# Mutating an antibody against an Arabidopsis NYN domain

A glutamate projects from a helix in the middle of this site, with nonpolar side chains nearby and arginines farther out. It belongs to the target, an NYN domain-containing protein from Arabidopsis. Every structure and effect on binding described here came from computational prediction, and none was measured.

Target sequence: MGEAITALLWDLEDFPIPNGRCLCSFVENIKSALRDAGYLSDSVTIYVYSDTKNESPPAFWHEFIHAGILVRHVGDNHSRVMSMIEDIVLFGRVNRDDYGSGTGTPKHLIVVSKSIPEDPLLVRALEAMKGKGYNILLAQHDEHDDYDVALAIASDVWVWETLFDGGEPLGPYVTDTDSEE

Starting antibody Fv: VH: QVQLVQSGAEVKKPGASVKVSCKASGYDFTKAYIHWVRQAPGQGLEWMGTILNEYGLTNYAQKFQGRVSMTRDTSTSTVYMELSSLRYEDTAVYYCARRELRDSDDDSSSSRVYLDYWGQGTLVTVSS VL: QSVLTQPASVSGSPGQSITISCTGTSSDVGRIDYVSWYQQHPGKAPKLMIYEVSKRPSGVSSRFSGSKSGNTASLTISGLQAEDEADYYCFSPSKYNNYVFGGGTKLTVL

A model of the two together, with the target as the first chain:
């Protein structure tokens, strides 16, 4: 049952490849992480956003291309976020569920970016996609990050290194005002 | 081929609202943003905000936050800009302009960040 | 708080070249890599002349060219003609999907 459509949108400047890892198993790790978390998907479209095309040899970028990853070479944070928003919108257009008004194929968006709390248009785009039936899935640098916006819109959140390795999402967020943070 | 046609000139009293329309043709309306730009007499161009037509997602310049509302009707390929609590300094020509999304299969790394087609402008005059 | 600075006016004689500058004045603005330039004749809507610093839309004369250096973009018009007399604006994205125009430059052809 791997019929879900999934896009992963990865800001490489915010979230570099973890130390000692390669892209060799990345796509299969993402699929495994999704499956184990209950987001059945055998098909993942991956977008990568980078400012540093000329700081890496061409062979580095060919690894992304060979993995089937769509690389967007831009020049700064604003351009990466704008490109990400547009890929989200375009992905939604291509996969519009016109049949049966919101029934059918499960839909997931994995967003790997630091810009969620800082860019209101990105947040609004994700909210619009959630309203269209997408599960919003997020990554963060470590389990101590606190993205209040992420908790409001996300179905699950991973530590990036764990997601990269195909691991489990963070446990349910518990806001217990009787306990010390 | 691409065309943006705006509604006609308006005269309003201070404190009123105005709603300007911008009807698009010759392209896929949902694959573009519409930006609103105004120009007071003898002054430069001033960016007011944008709407992404597919989802009606808006982003407004801080100066207009709380007074401006942008909406669209995809069935008529029309964008609306409403400016409320009008003041004498809101007298200006109001333009709509298109910013196209890039093609989904484009290997280009850059979003389009330029306004390639403009409406003819709508004069809004605020006077007693 | 203008964040893109243009000279208020420039002038040139027919056949000469002139350059109009656009300088970012804030770290939050001045995405000079994405600057575009617009020509506006009196009573008319602006027209896109240059995008992404130096690219020319179809139908725009090759007399118009753009460049950048540091935090300054430049529009150059060679072989100046009477119809080039107009106002010219630079435009760029800024933080959080905002946008900004420069203050505009009046070009007079003497």
């Amino acid at each position: 049952m791997g019929e879900a459509i999934t896009a992963l949108l990865w800001d490489l400047e915010d979230f570099p490849i973890p130390n000692g890892r390669c892209l060799c198993s990345f796509v299969e790790n993402i699929k495994s992480a999704l499956r184990d978390a209950g987001y059945l998907s055998d098909s993942v479209t991956i977008y990568v956003y980078s400012d540093t095309k000329n700081e890496s040899p061409p062979a580095f970028w060919h690894e992304f291309i060979h993995a089937g990853i769509l690389v967007r070479h831009v020049g700064d944070n604003h351009s990466r976020v704008m490109s990400m928003i547009e890929d989200i919108v375009l992905f939604g257009r291509v996969n519009r569920d016109d049949y049966g008004s919101g029934t059918g194929t499960p839909k997931h968006l994995i967003v790997v970016s630091k810009s969620i709390p800082e860019d209101p248009l990105l947040v609004r785009a994700l909210e619009a996609m959630k309203g269209k039936g997408y599960n919003i899935l997020l990554a963060q640098h470590d389990e101590h990050d606190d993205y209040d916006v992420a908790l409001a819109i996300a179905s699950d959140v991973w530590v990036w290194e764990t997601l990269f390795d195909g691991g489990e999402p963070l446990g349910p967020y518990v806001t217990d005002t009787d306990s010390e943070e | 081929q691409v065309q943006l046609v705006q509604s006609g000139a308006e005269v309003k009293k201070p404190g009123a609202s105005v709603k300007v329309s911008c009807k698009a043709s010759g392209y896929d309306f949902t694959k573009a943003y519409i930006h609103w730009v105004r120009q007071a007499p003898g002054q430069g161009l001033e960016w007011m905000g944008t709407i992404l037509n597919e989802y009606g997602l808006t982003n407004y310049a801080q100066k207009f936050q709380g007074r401006v509302s942008m909406t669209r009707d995809t069935s008529t390929s029309t964008v609306y800009m409403e400016l409320s609590s009008l003041r004498y300094e809101d007298t200006a020509v109001y333009y709509c302009a298109r910013r196209e999304l890039r093609d989904s299969d484009d290997d280009s790394s850059s979003s389009r960040v330029y306004l390639d087609y403009w409406g003819q402008g709508t004069l809004v005059t605020v006077s007693s | 708080q203008s964040v893109l600075t243009q000279p208020a006016s420039v002038s040139g004689s027919p056949g000469q070249s002139i350059t109009i500058s656009c300088t970012g004045t804030s770290s939050d603005v001045g995405r000079i890599d994405y600057v575009s330039w617009y020509q506006q004749h009196p009573g008319k809507a602006p027209k896109l002349m240059i995008y992404e610093v130096s690219k020319r839309p179809s139908g725009v004369s090759s007399r118009f060219s753009g460049s950048k250096s540091g935090n300054t973009a430049s529009l150059t018009i060679s072989g100046l003609q009477a119809e080039d007399e107009a106002d010219y604006y630079c435009f760029s994205p800024s933080k959080y999907n905002n946008y900004v125009f420069g203050g505009g430059t009046k070009l007079t052809v003497l």

HC and LC denote the antibody's heavy and light chains, each numbered sequentially. In the starting model, HC loops surrounded that glutamate, target E86, and reached target R93, while LC loops lay near target H78 and L121. Each design was made from the best one so far, the incumbent, and compared with it.

## HC R99H

HC R99, in CDR-H3, formed a salt bridge with target E86. Histidine decreased predicted affinity, and the complex could not be modelled with confidence. Being shorter and mostly neutral, it probably could not replace the ion pair.

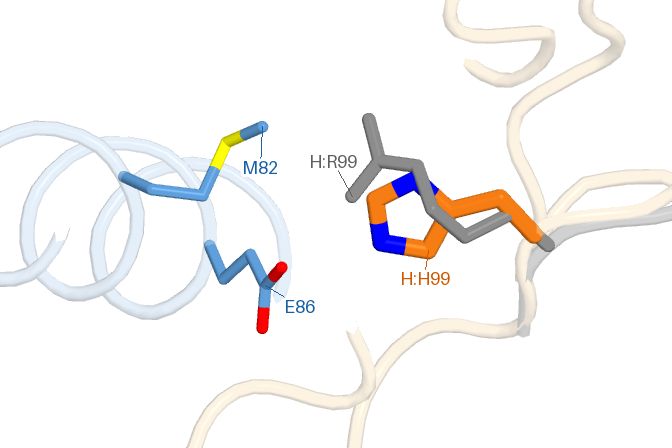
HC R99H near target M82 and E86, with the old side chain gray, the new one orange and target residues blue. Only one of the repeated predictions is pictured each time, with dashes for its possible hydrogen bonds; the text follows the consensus of the predictions, so the two can differ.

## HC N59S and HC R102P

HC N59, in CDR-H2, grazed target R124. HC R102, in CDR-H3, contacted target S83 and paired with D87, though it lay near the like-charged R72. Predicted affinity decreased sharply, leaving no reliable pose. Proline removes the charge and constrains the backbone, but its effect could not be separated from the serine's.

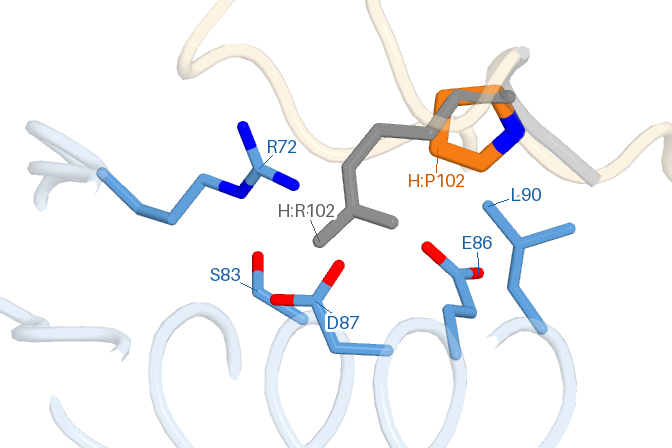
HC R102P near target R72, S83, E86 and D87.

## HC Y33K

HC Y33, in CDR-H1, hydrogen-bonded to target E86. With lysine there, predicted affinity decreased greatly and the binding mode became uncertain. Opposite charge alone was evidently insufficient; the ring may have supplied a shape that a flexible chain could not.

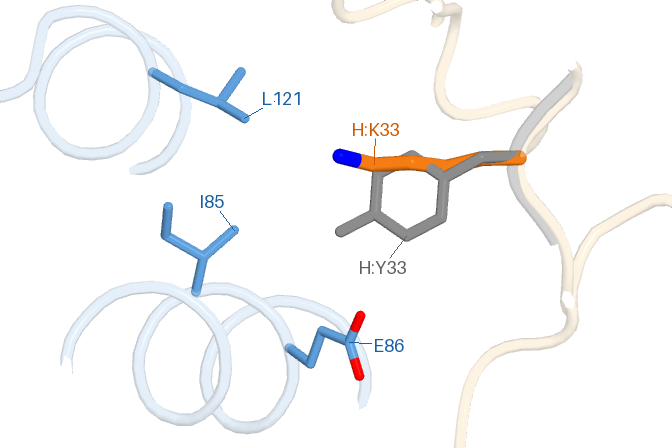
HC Y33K laid onto the incumbent's pose, near target I85, E86 and L121.

## HC Y55D

HC Y55, in CDR-H2, rested against target V89, A128 and K132. Aspartate brought a large decrease in predicted affinity. No dependable pose emerged, but a short, charged group would be expected to cover this largely nonpolar patch poorly.

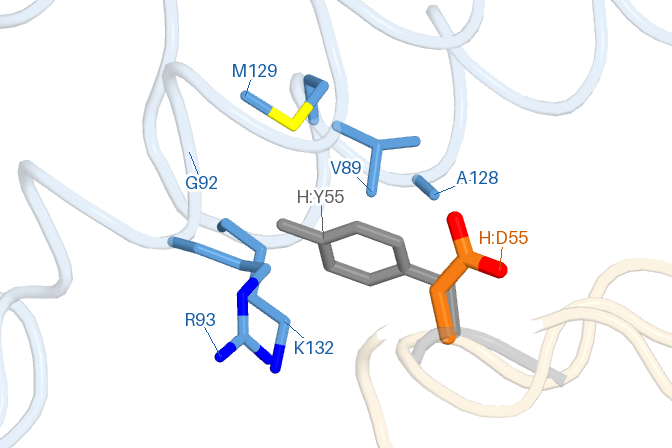
HC Y55D laid onto the incumbent's pose, near target V89, A128 and K132.

## HC R102W

This design changed only HC R102, the partner of target S83 and D87. Predicted affinity decreased steeply, and the model could not settle on a placement. Tryptophan offers bulk but no charge, which suggests that the arginine's pairing with the acidic helix mattered.

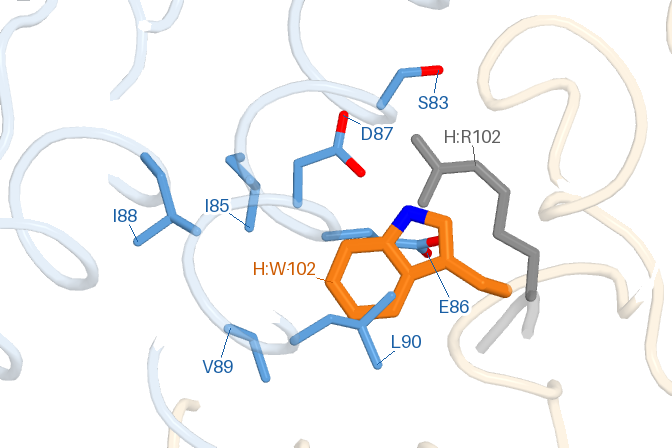
HC R102W laid onto the incumbent's pose, near target S83, E86 and D87.

## HC S110D and LC R31Y

HC S110, in CDR-H3, had no consistent target contact, while LC R31, in CDR-L1, formed a salt bridge with target D76. Together the mutations greatly decreased predicted affinity and left the pose unresolved. Both made the antibody more negative near an acidic surface, so either could have been responsible.

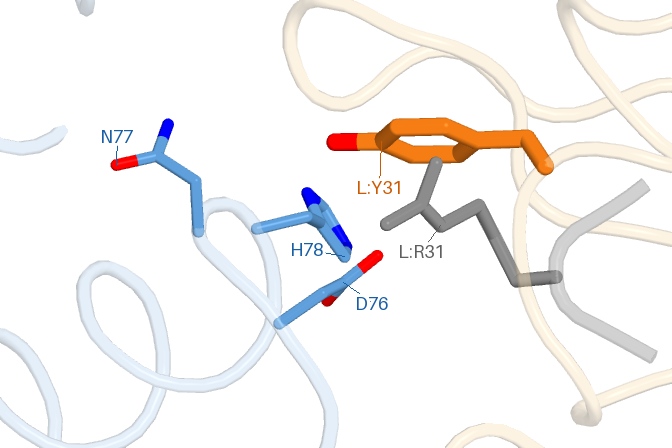
LC R31Y near target D76, N77 and H78.

## LC N97S

LC N97, in CDR-L3, leaned on target L121. Serine produced a large increase in predicted affinity, and this design became the incumbent.

LC S97 kept the L121 contact and added side-chain and backbone hydrogen bonds to target D119. Its small size probably let the loop approach that carboxylate. Elsewhere, backbone hydrogen bonds to target H78 and E86 appeared, while LC R31 lost its salt bridge to D76.

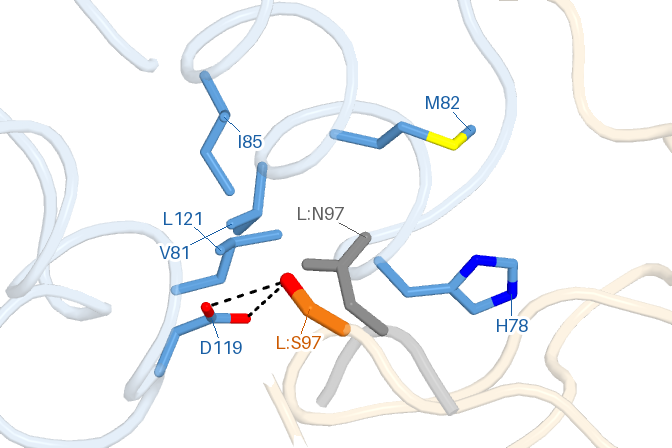
LC N97S near target D119 and L121.

## LC Y96H

Next door, LC Y96 lay against target E118. Predicted affinity decreased with histidine, although the contact persisted. The contacts did not explain the loss; perhaps a smaller, more polar ring covered the surface less well.

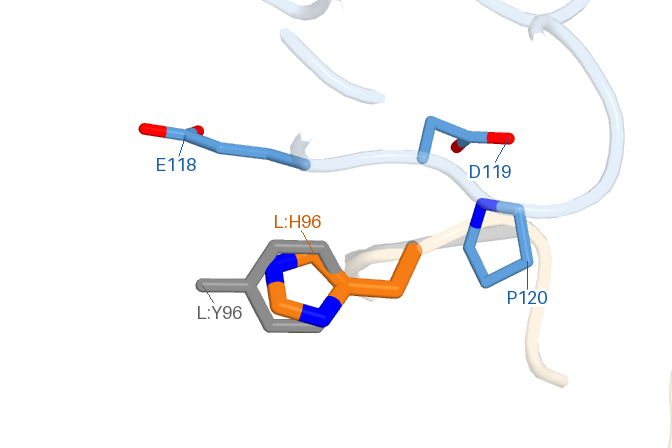
LC Y96H near target E118, D119 and P120.

## HC K31N and HC D107S

HC K31, in CDR-H1, pressed against target R93, bringing two positive charges together. HC D107, in CDR-H3, brushed target L70. The pair increased predicted affinity and was carried forward.

HC N31 hydrogen-bonded to R93, while HC S107 lightly touched target L70 and R72. Replacing repulsion with a hydrogen bond plausibly helped, even though HC D28 and T30 lost their bonds to R93. Neither mutation was tested alone, so the credit could not be assigned.

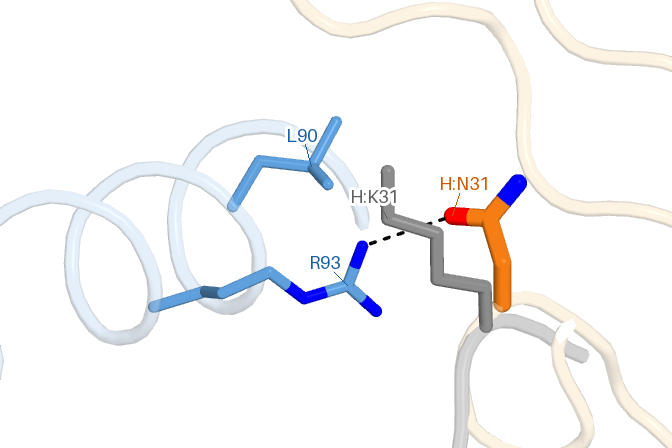
HC K31N near target L90 and R93.

## HC Y33M and HC S109M

HC Y33 now both touched and hydrogen-bonded to target E86, and HC S109, in CDR-H3, skimmed target R72. The two methionines decreased predicted affinity.

HC M33 contacted target M82 instead of E86, HC M109 remained peripheral, and CDR-H3 lost packing on target L90. As with lysine at HC 33, losing the ring may have cost support around E86, though the second mutation clouded the comparison.

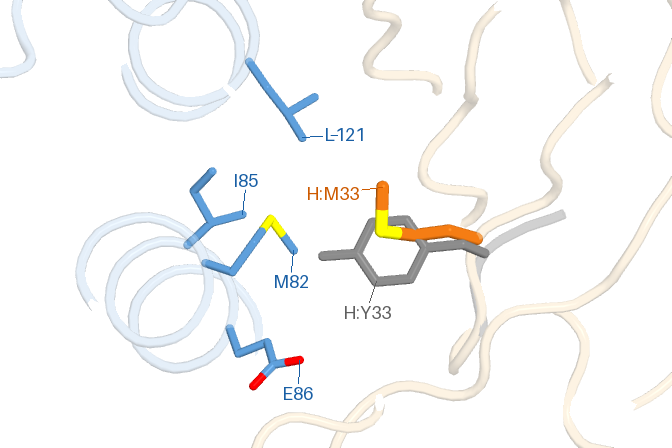
HC Y33M near target M82, I85 and E86.

## HC L57W

HC L57, in CDR-H2, sat against target R124 and A125. Tryptophan caused a major decrease in predicted affinity.

The indole reached target V89, A125 and A128, but other HC residues lost contacts with target M82, E86 and R93. The bulky ring probably wedged the surfaces apart, gaining local contact at the expense of the overall fit.

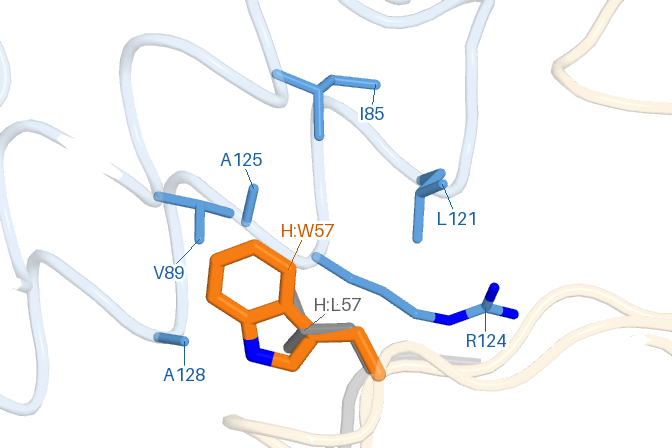
HC L57W near target V89, R124, A125 and A128.

## HC Y55F and LC Y34M

HC Y55 packed against target V89 and K132 and hydrogen-bonded to the V89 backbone. LC Y34, in CDR-L1, rested on target S79. Predicted affinity decreased substantially.

HC F55 still covered its patch but had no hydroxyl to bond with, and LC M34 made no consistent contact. Either loss, or both, could explain the result.

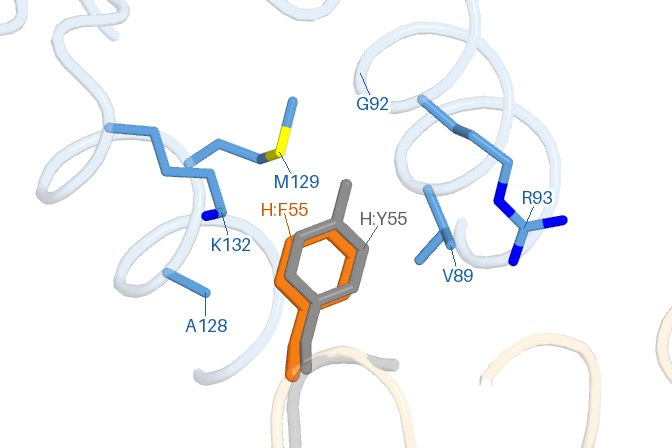
HC Y55F near target V89, A128 and K132.

## LC S94A

LC S94, in CDR-L3, made only glancing contact with target H78. Predicted affinity was essentially unchanged with alanine, and the incumbent stayed. The light contact remained, suggesting that the hydroxyl contributed little.

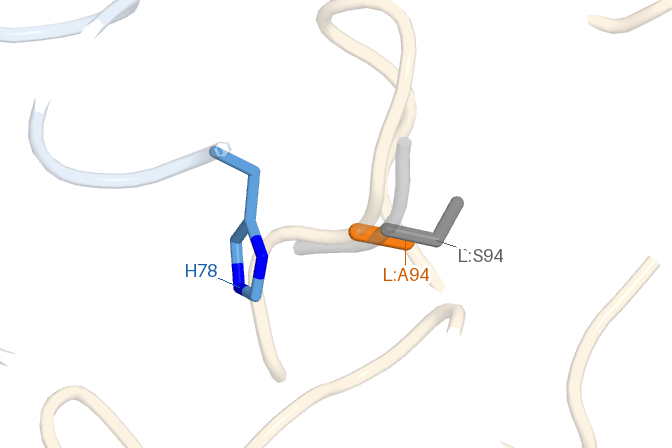
LC S94A near target H78.

## LC V29I

LC V29, in CDR-L1, sat at the fringe of target D76 and H78. Isoleucine left predicted affinity about level and was not kept. It touched the same residues just as lightly, so the extra carbon apparently found nothing to fill.

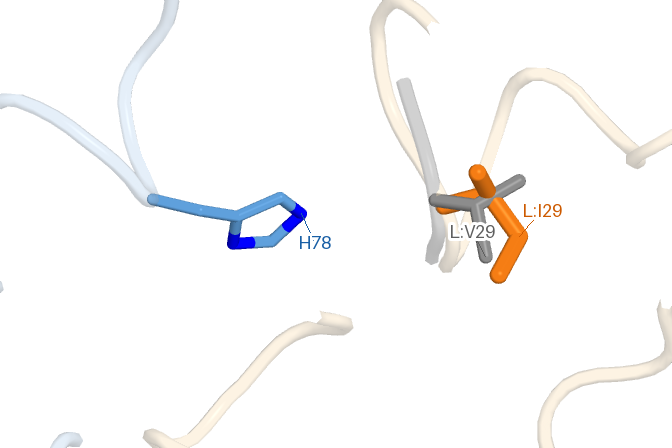
LC V29I near target H78.

## LC Y96F

This design returned to LC Y96 and its contact with target E118. Predicted affinity held steady, so tyrosine remained.

Phenylalanine preserved the contact. Set beside the histidine result, this suggested that the six-membered ring mattered more than the hydroxyl. Some HC contacts also dropped out, including the Y33 hydrogen bond to target E86, a reminder that no single contact reliably foretold an outcome.

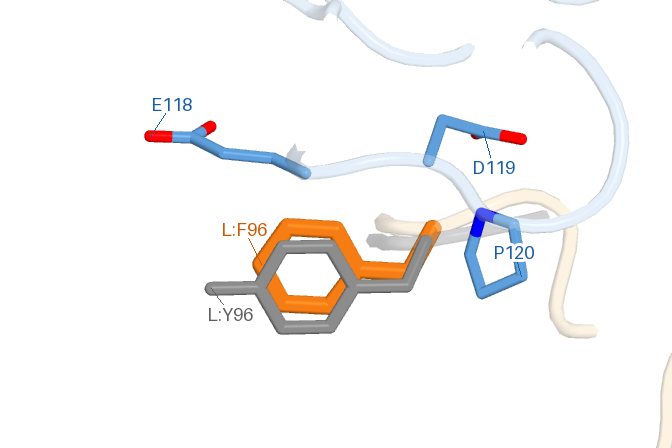
LC Y96F near target E118, D119 and P120.

## LC P93L

LC P93, in CDR-L3, only just reached target H78. Leucine increased predicted affinity, giving a new incumbent.

LC L93 packed against both target H78 and M82, and LC D33 gained contact with target G75. The longer nonpolar side chain probably filled space that proline had left open.

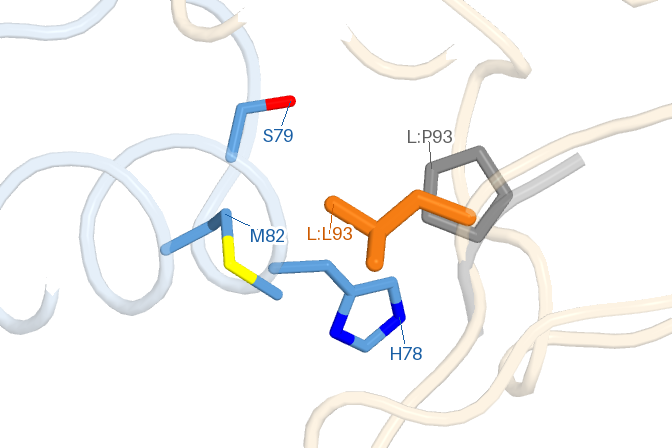
LC P93L near target H78, S79 and M82.

## HC T58S and HC R102T

HC T58, in CDR-H2, made a backbone hydrogen bond to target R124. HC R102 by now formed salt bridges with both target E86 and D87. A large decrease in predicted affinity followed.

HC S58 retained its bond. HC T102 hydrogen-bonded to E86, but both salt bridges vanished, as did the hydrogen bonds from HC S111 to E86 and from HC Y55 to the target V89 backbone. Given the tryptophan result, losing the arginine was the likelier cause, though this design did not isolate it.

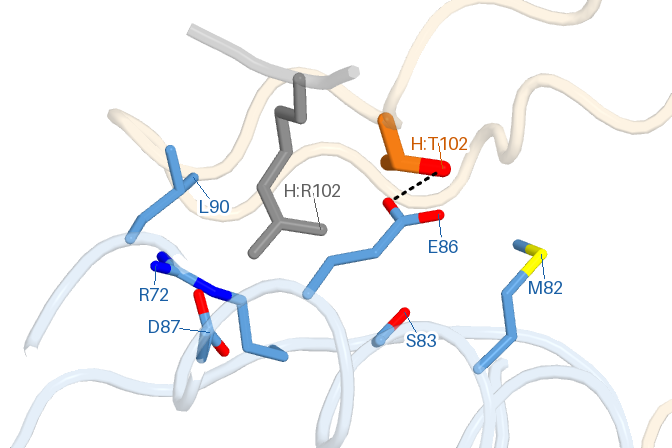
HC R102T near target R72, E86 and D87.

## The resulting antibody

The best design carried HC K31N, HC D107S, LC P93L and LC N97S. Its interface was modelled with confidence, and its predicted affinity was far above that of the starting antibody.

Final sequence: VH: QVQLVQSGAEVKKPGASVKVSCKASGYDFTNAYIHWVRQAPGQGLEWMGTILNEYGLTNYAQKFQGRVSMTRDTSTSTVYMELSSLRYEDTAVYYCARRELRDSDDSSSSSRVYLDYWGQGTLVTVSS VL: QSVLTQPASVSGSPGQSITISCTGTSSDVGRIDYVSWYQQHPGKAPKLMIYEVSKRPSGVSSRFSGSKSGNTASLTISGLQAEDEADYYCFSLSKYSNYVFGGGTKLTVL

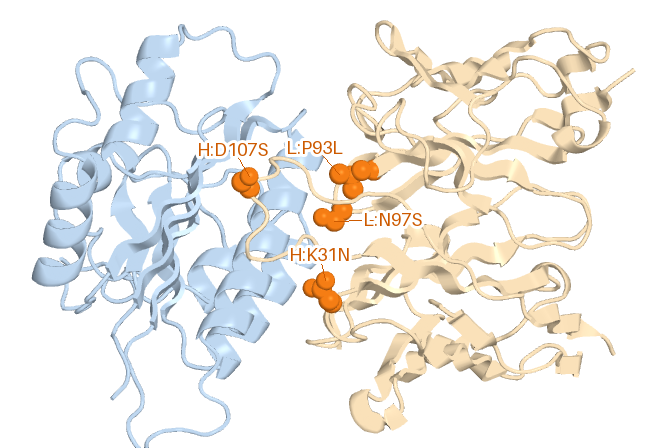
The final complex, with the target pale blue, the antibody pale orange and side chains that differ from the start as orange spheres.

## What this target wants from a binder

The predictions favored arginines at HC 99 and HC 102 against target E86 and D87, with tyrosine alongside at HC 33. On the patch around target V89 and A125, they favored tyrosine at HC 55 and leucine at HC 57. Near target R93, they favored a neutral hydrogen-bonding asparagine at HC 31, although it was tested only together with serine at HC 107.

In CDR-L3, the predictions favored a small hydrogen-bonding serine at LC 97 for target D119, a nonpolar leucine at LC 93 for target H78 and M82, and tyrosine or phenylalanine at LC 96 for target E118. LC 29 and LC 94 tolerated conservative changes without gain.

The predictions argued against removing either central arginine, trading the HC tyrosines for charged residues, crowding HC 57 or putting histidine at LC 96. LC R31, LC Y34 and the HC Y55 hydroxyl also looked worth keeping, though that evidence came only from paired mutations.